A lone cysteine sits on a β-strand in the middle of the binding site, with hydrophobic side chains around it and charged ones farther out. It belongs to the target, a DUF1488 domain-containing protein from Roseovarius.

Target sequence: MIIRQFRFDDLRFSSDAEEHRAIAILTTDISTLCLMTSAKLQSDVPPASLAEALAEDALRQIRRMPEYRRQADAVQVAEDAPKEFQRAS

The starting design is a 69-residue minibinder: SNHIFKIGLNPATSKEEKRRLRKSAVKVFIEKGLLGNAEEIIREMKRRYGDEKKEFLEKLLKDLKKELQ

Modelled complex:
Amino acid sequence: MIIRQFRFDDLRFSSDAEEHRAIAILTTDISTLCLMTSAKLQSDVPPASLAEALAEDALRQIRRMPEYRRQADAVQVAEDAPKEFQRAS
Amino acid sequence: SNHIFKIGLNPATSKEEKRRLRKSAVKVFIEKGLLGNAEEIIREMKRRYGDEKKEFLEKLLKDLKKELQ
Repeated sequence: MIIRQFRFDDLRFSSDAEEHRAIAILTTDISTLCLMTSAKLQSDVPPASLAEALAEDALRQIRRMPEYRRQADAVQVAEDAPKEFQRAS
Repeated sequence: SNHIFKIGLNPATSKEEKRRLRKSAVKVFIEKGLLGNAEEIIREMKRRYGDEKKEFLEKLLKDLKKELQ
């Protein structure tokens, strides 16, 4: 499975935990995945660094799924995969 | 289209966060034209949340059915 895009919706920050949480929407070559992601980073972290941390958390969760955990290369990320925050609607 | 939707739910995700996740998934499915998958999630939300969000969910289902025509 090749992930071609990360989109993050409903981003929220908890000051008590110093934690960002967002809904990750992953577009792949065969599917669309939605999962809750988190990153323990301070509130003033650059958006690009936050997107990378949330994407990494999403990948960790997917790679633990029974479908993917048997092979280290079962889940790949496209070289130019964008990581974008969605507007609240 | 060969797109298959999967909701990855972490057991640590709260009930409110699961509801927010399903709402976002419905928007994405509609945006991508995966209207059958969106309808399944709306029906699941109606079953799980009962009358609390009934009017909102019925409106989403009506809008989704218009998209299927």

No experiment stands behind the structures or outcomes here; all are computed predictions.

The binder's first strand pairs with the target's backbone at T32 and C34. Its first helix lies across target I23, I25 and C34 and reaches the charged R7, D9, D10 and R21. Each variant makes one edit to the template, meaning the best design so far, and is compared with it.

Is predicted binding diminished in the K23R variant? No, it is about the same, and the template keeps lysine. Position 23 is on the binder's first helix, where neither positive side chain makes a lasting contact with the target.

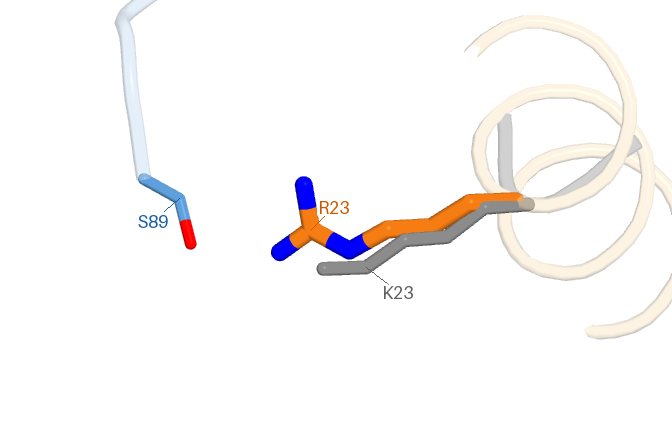
K23R near target S89, with the old side chain gray, the new one orange and target residues blue. Throughout, dashed lines are the polar contacts of just the one model drawn; only those that persist from model to model count as bonds in the text.

Which way does the modelled affinity move with I7F? It stays put, as does the template. Isoleucine at this strand position only grazes target C34, and the larger phenylalanine does no more.

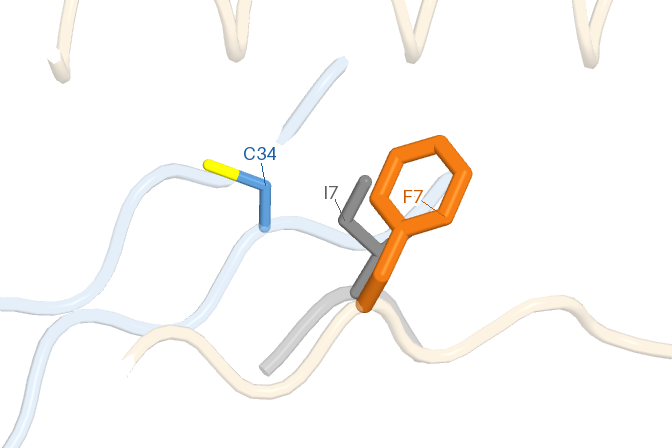
I7F beside target C34.

Would you rate E17M positive, negative or null for affinity? Negative, by prediction, so the edit is dropped. Glutamate on the binder's first helix rests against target R21 and M36 and forms a salt bridge with that arginine. Methionine preserves the packing but has no charge, which suggests that the salt bridge matters.

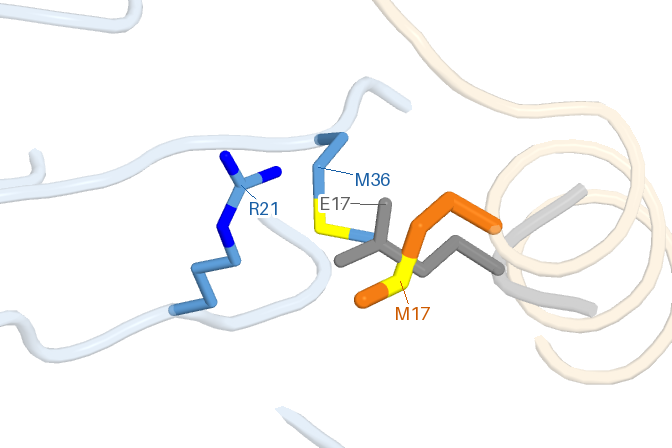
E17M with target R21 and M36.

Does F5I diminish binding to the target? No, predicted binding holds level, and phenylalanine stays. On the binder's strand it brushes target T32 and C34, while isoleucine brushes only C34, so there seems to be little to lose.

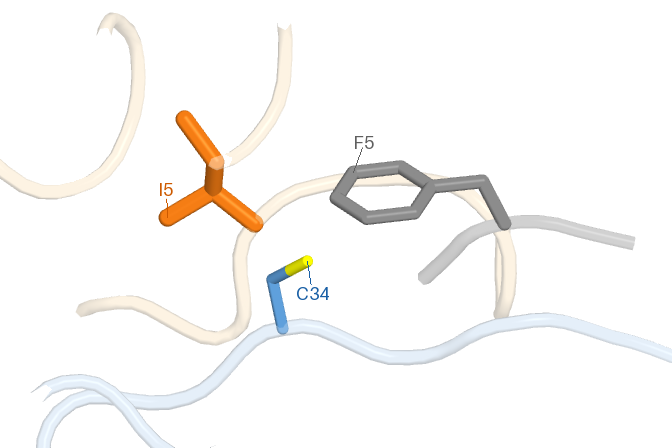
F5I beside target C34, with the old binder superimposed on the new pose.

In which direction does K6I take the affinity? Sharply upward in the model, and this variant becomes the template. Lysine on the binder's strand makes a backbone hydrogen bond with target C34 and a salt bridge with target E67. Isoleucine only skims C34, and binder A25 also loses its packing there, so the contacts do not explain the gain. One possibility is that a β-branched, hydrophobic residue suits this strand better.

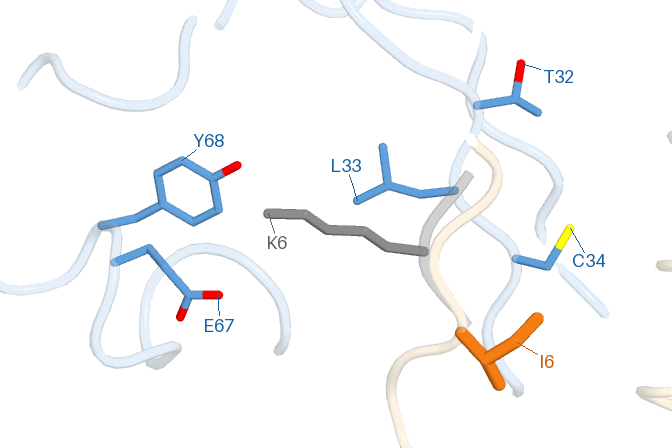
K6I with target T32, L33, C34, E67 and Y68.

Is I4H positive, negative or null for affinity? The prediction is strongly negative, and isoleucine stays. In the template this strand residue has only slight contact with target T32. Histidine makes a backbone hydrogen bond there and lies against target S31 and L33, while binder L9 gains contact with target Q61 and M65, and binder N10 with Q61. Binder K27, however, loses its salt bridge to target D9. That loss or histidine's polarity may outweigh the added contacts.

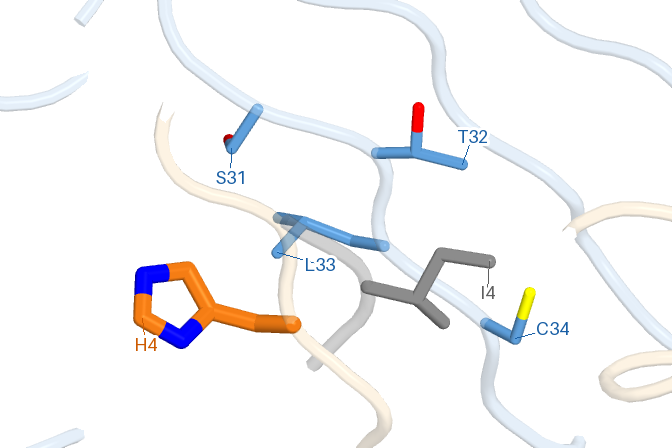
I4H with target S31, T32, L33 and C34.

Is binding diminished in the I4Y variant? Yes, predicted binding falls a long way, and the edit is discarded. Tyrosine grazes target S31 as well as T32, binder A25 regains target C34, and binder K32 hydrogen-bonds to target T27. None of this accounts for the drop. Since histidine also fares badly, the strand may prefer a branched aliphatic residue to a ring here.

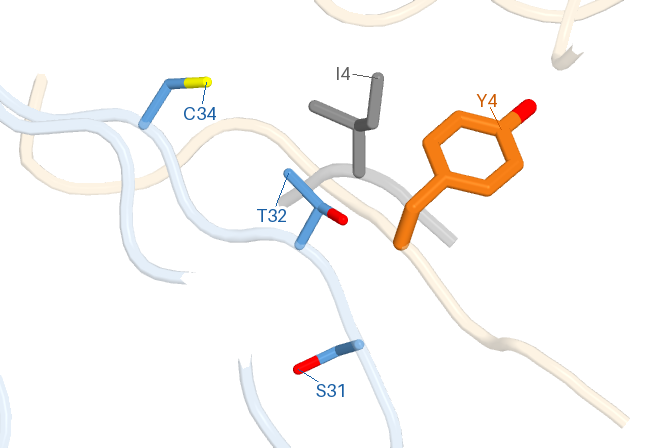
I4Y with target S31, T32 and C34.

Where does the computed affinity go with I6A? Steeply downward, so the template retains I6. Where isoleucine skims target C34, alanine makes a backbone hydrogen bond, and binder I4 and A25 gain packing on target L33 and C34, respectively. Lysine makes that bond too, yet both trail isoleucine by far. The likelier advantage is isoleucine's hydrophobic bulk or its preference for strands.

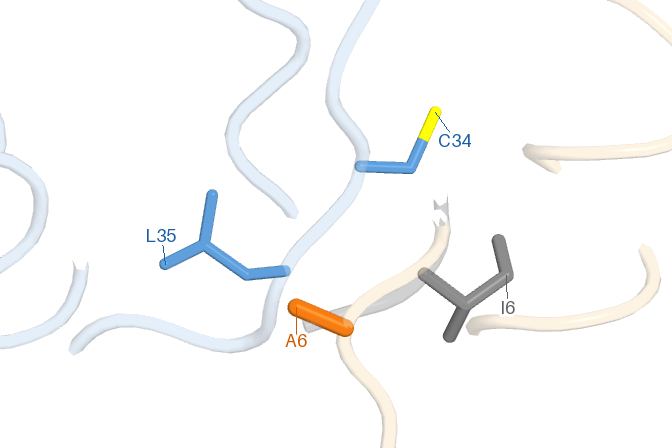
I6A with target C34 and L35.

How would you rate K27R: positive, negative or null? Null for expected affinity, and lysine stays. Either residue bridges from the first helix to target D9, so positive charge appears sufficient. Added packing of binder F5 on target L33 and binder I6 on target C34 brings no clear benefit.

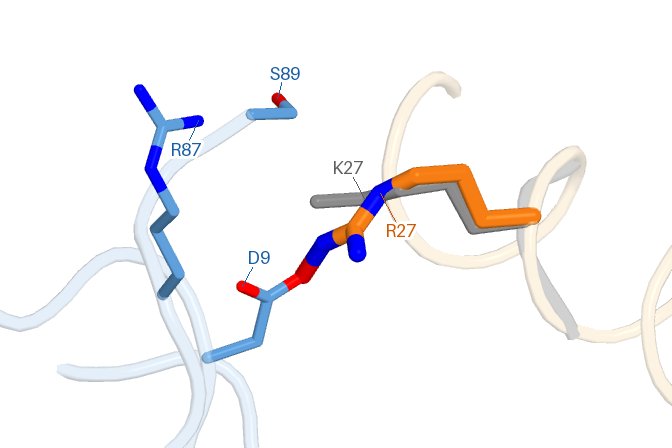
K27R with target D9, R87 and S89.

Does S24N weaken binding? Yes, greatly, according to the prediction, and serine is kept. From the first helix it rests on target I23 and hydrogen-bonds to target D9. Asparagine holds on to the packing but loses the bond, probably because its longer amide cannot take up the position of the small hydroxyl.

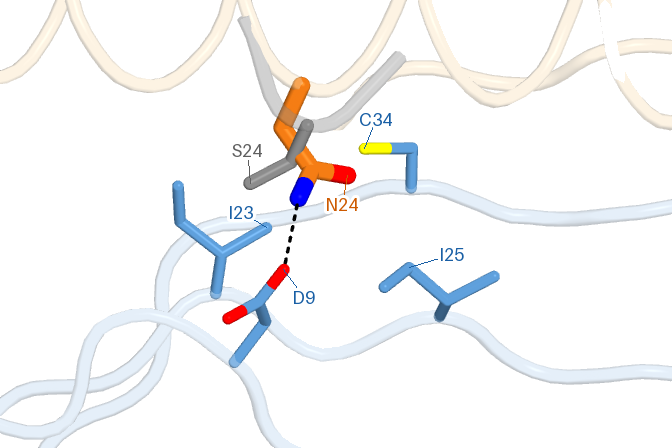
S24N with target D9, I23, I25 and C34.

Which way does R48A move the predicted affinity? Neither way, and the template stands. Arginine on the binder's second helix lies just within reach of target E67 and Y68, whereas alanine has no stable contact. That fringe interaction looks dispensable, though new packing of binder F5 on target L33 and binder I7 on target I62 could mask a cost.

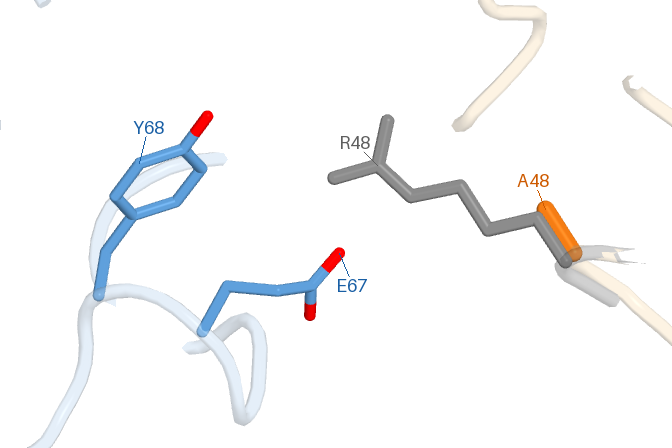
R48A with target E67 and Y68.

Does E31W count as positive, negative or null? Strongly negative for modelled affinity, so it is not kept. Glutamate on the first helix forms a salt bridge with target R7. Tryptophan instead leans on target R7 and I25, the binder shifts its pose, and binder L21 loses contact with target C34. The bulky ring may be pushing the helix out of place.

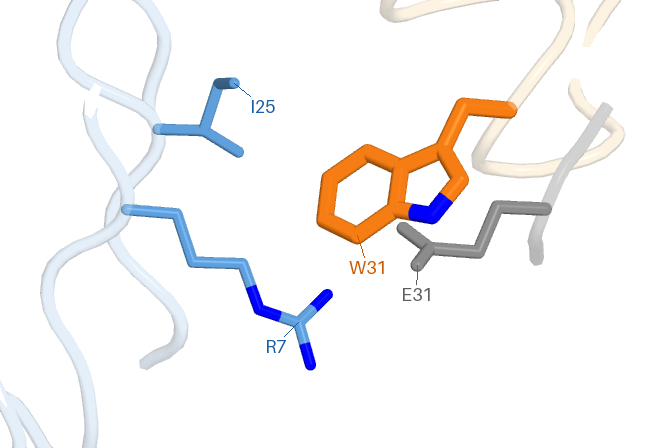
E31W with target R7 and I25.

Is binding diminished with R20Y? Yes, it is predicted to weaken, and arginine stays. This first-helix residue forms a salt bridge with target D10 and a hydrogen bond to its backbone, although it lies against the similarly charged target R12. Tyrosine removes that repulsion, both touching and hydrogen-bonding to R12, but gives up D10, apparently the more valuable partner.

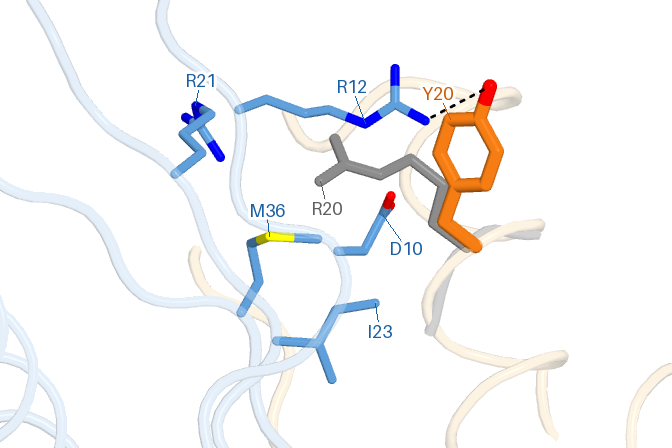
R20Y with target D10, R12, R21, I23 and M36.

In which direction does the affinity move with T13E? Upward, by computation, and the template now carries K6I+T13E. Threonine in this binder loop has no persistent target contact, while glutamate lightly meets target M36. Elsewhere, binder I4 settles against target S31 and binder I6 against target M65. The benefit may come from that closer strand packing, or from longer-range attraction to target R21, although no salt bridge forms.

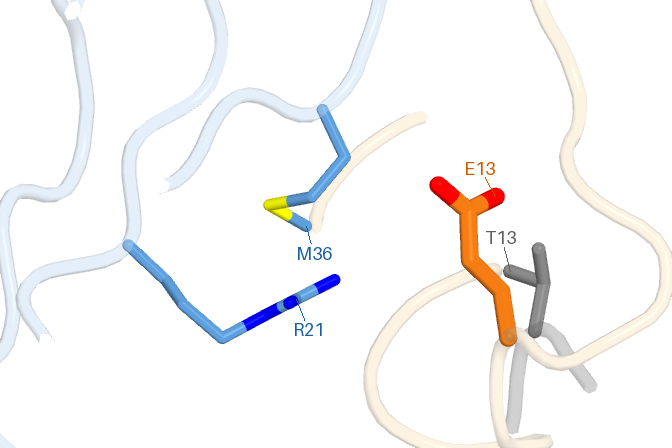
T13E with target R21 and M36.

Would you call G8I positive, negative or null? Null for predicted affinity, so glycine remains. Isoleucine preserves this strand position's backbone hydrogen bond to target C34 and adds packing against target L35, I62 and M65. Binder I6 loses its own contact with M65, so the changes may cancel.

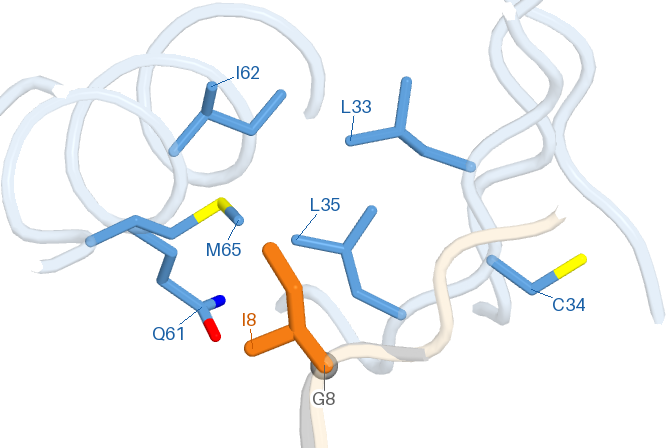
G8I with target L33, C34, L35, Q61, I62 and M65.

Does E52R diminish binding? No, computed binding is much as before, and the template is unchanged. Neither residue in this binder loop holds a target contact, which probably explains why reversing the charge is tolerated. Binder R20 picks up packing on target M36 without evident effect.

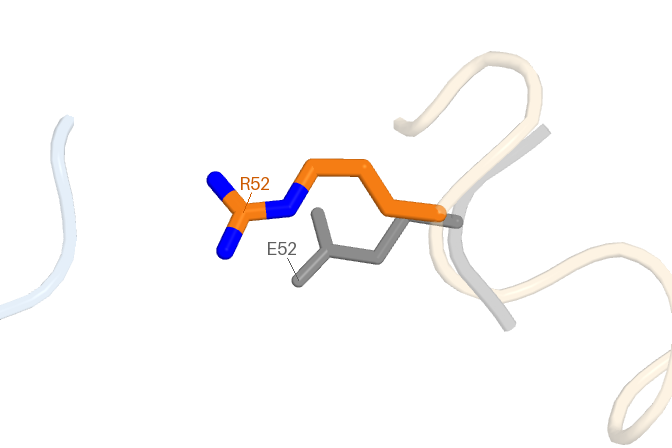
E52R, with no target residue near enough to draw.

Where does E31Q take the expected affinity? Nowhere much, and glutamate stays. Glutamine replaces the helix's salt bridge to target R7 with a hydrogen bond. Set beside the tryptophan result, this suggests that a modestly sized polar partner for R7 matters more than the charge itself.

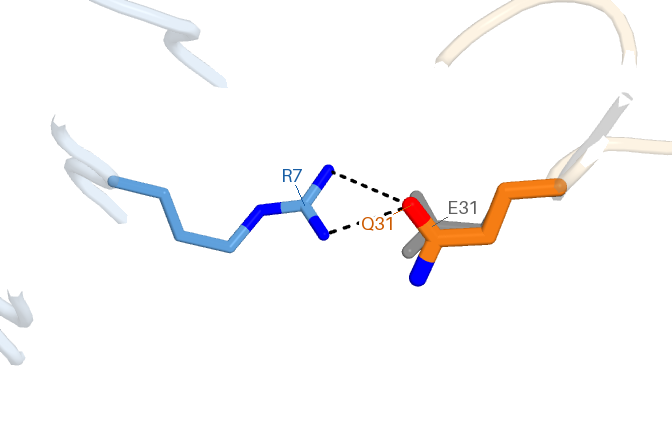
E31Q with target R7.

Is H3D positive, negative or null for affinity? Null in the model, and histidine is retained. Just before the binder's strand, it rests on target S31 and hydrogen-bonds to target T32. Aspartate merely brushes target I30, and binder I6 loses its packing on target M65, so these contacts seem not to be essential.

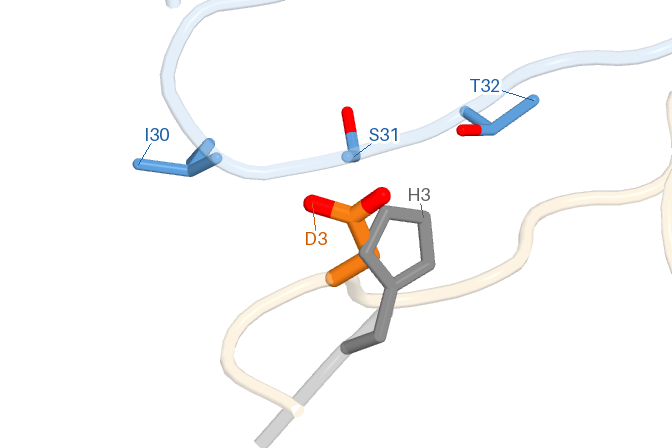
H3D with target I30, S31 and T32.

Is binding diminished in the L21R variant? Yes, the predicted loss is large, and leucine stays. From the first helix it nestles among target I23, C34 and L35. Arginine touches I23, L35 and M36 but leaves C34, while binder H3 and I6 lose hydrogen bonds to target T32 and binder I4 parts from target S31. New contacts, including a salt bridge from binder R48 to target E67, do not compensate. A charge in this hydrophobic patch probably unsettles the neighboring strand pairing.

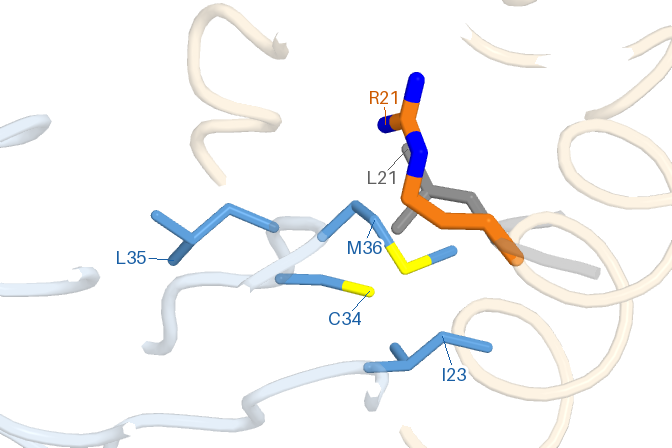
L21R with target I23, C34, L35 and M36.

The best design overall is K6I+T13E, with a confidently modelled interface and predicted binding far better than that of the starting design.

Final sequence: SNHIFIIGLNPAESKEEKRRLRKSAVKVFIEKGLLGNAEEIIREMKRRYGDEKKEFLEKLLKDLKKELQ

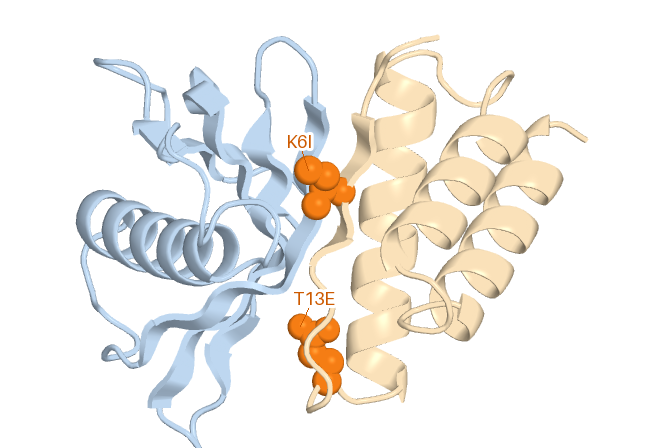
The final complex, with the target pale blue, the binder pale orange and the side chains changed by K6I+T13E as orange spheres.

Against this target, the predictions favor a binder strand whose positions 4, 6 and 8 pair with the backbone of target T32 and C34. Isoleucine is the best residue tried at binder positions 4 and 6, lying against target S31 in the first case and target L33 and M65 in the second. Glutamate is preferred to threonine at binder loop position 13.

On the binder's first helix, they favor hydrophobic L21 over target I23, C34 and L35, with the small hydroxyl of binder S24 reaching target D9. Around that center they favor complementary polar side chains: glutamate at 17 for target R21, arginine at 20 for target D10, lysine or arginine at 27 for target D9, and glutamate or glutamine at 31 for target R7.

The binder residues they disfavor are histidine or tyrosine at 4, alanine or lysine at 6, arginine at 21, asparagine at 24, and hydrophobic or aromatic replacements for the charged residues at 17, 20 and 31. Extra contacts alone do not reliably improve predicted binding, especially when a well-placed salt bridge or hydrogen bond is given up to make them.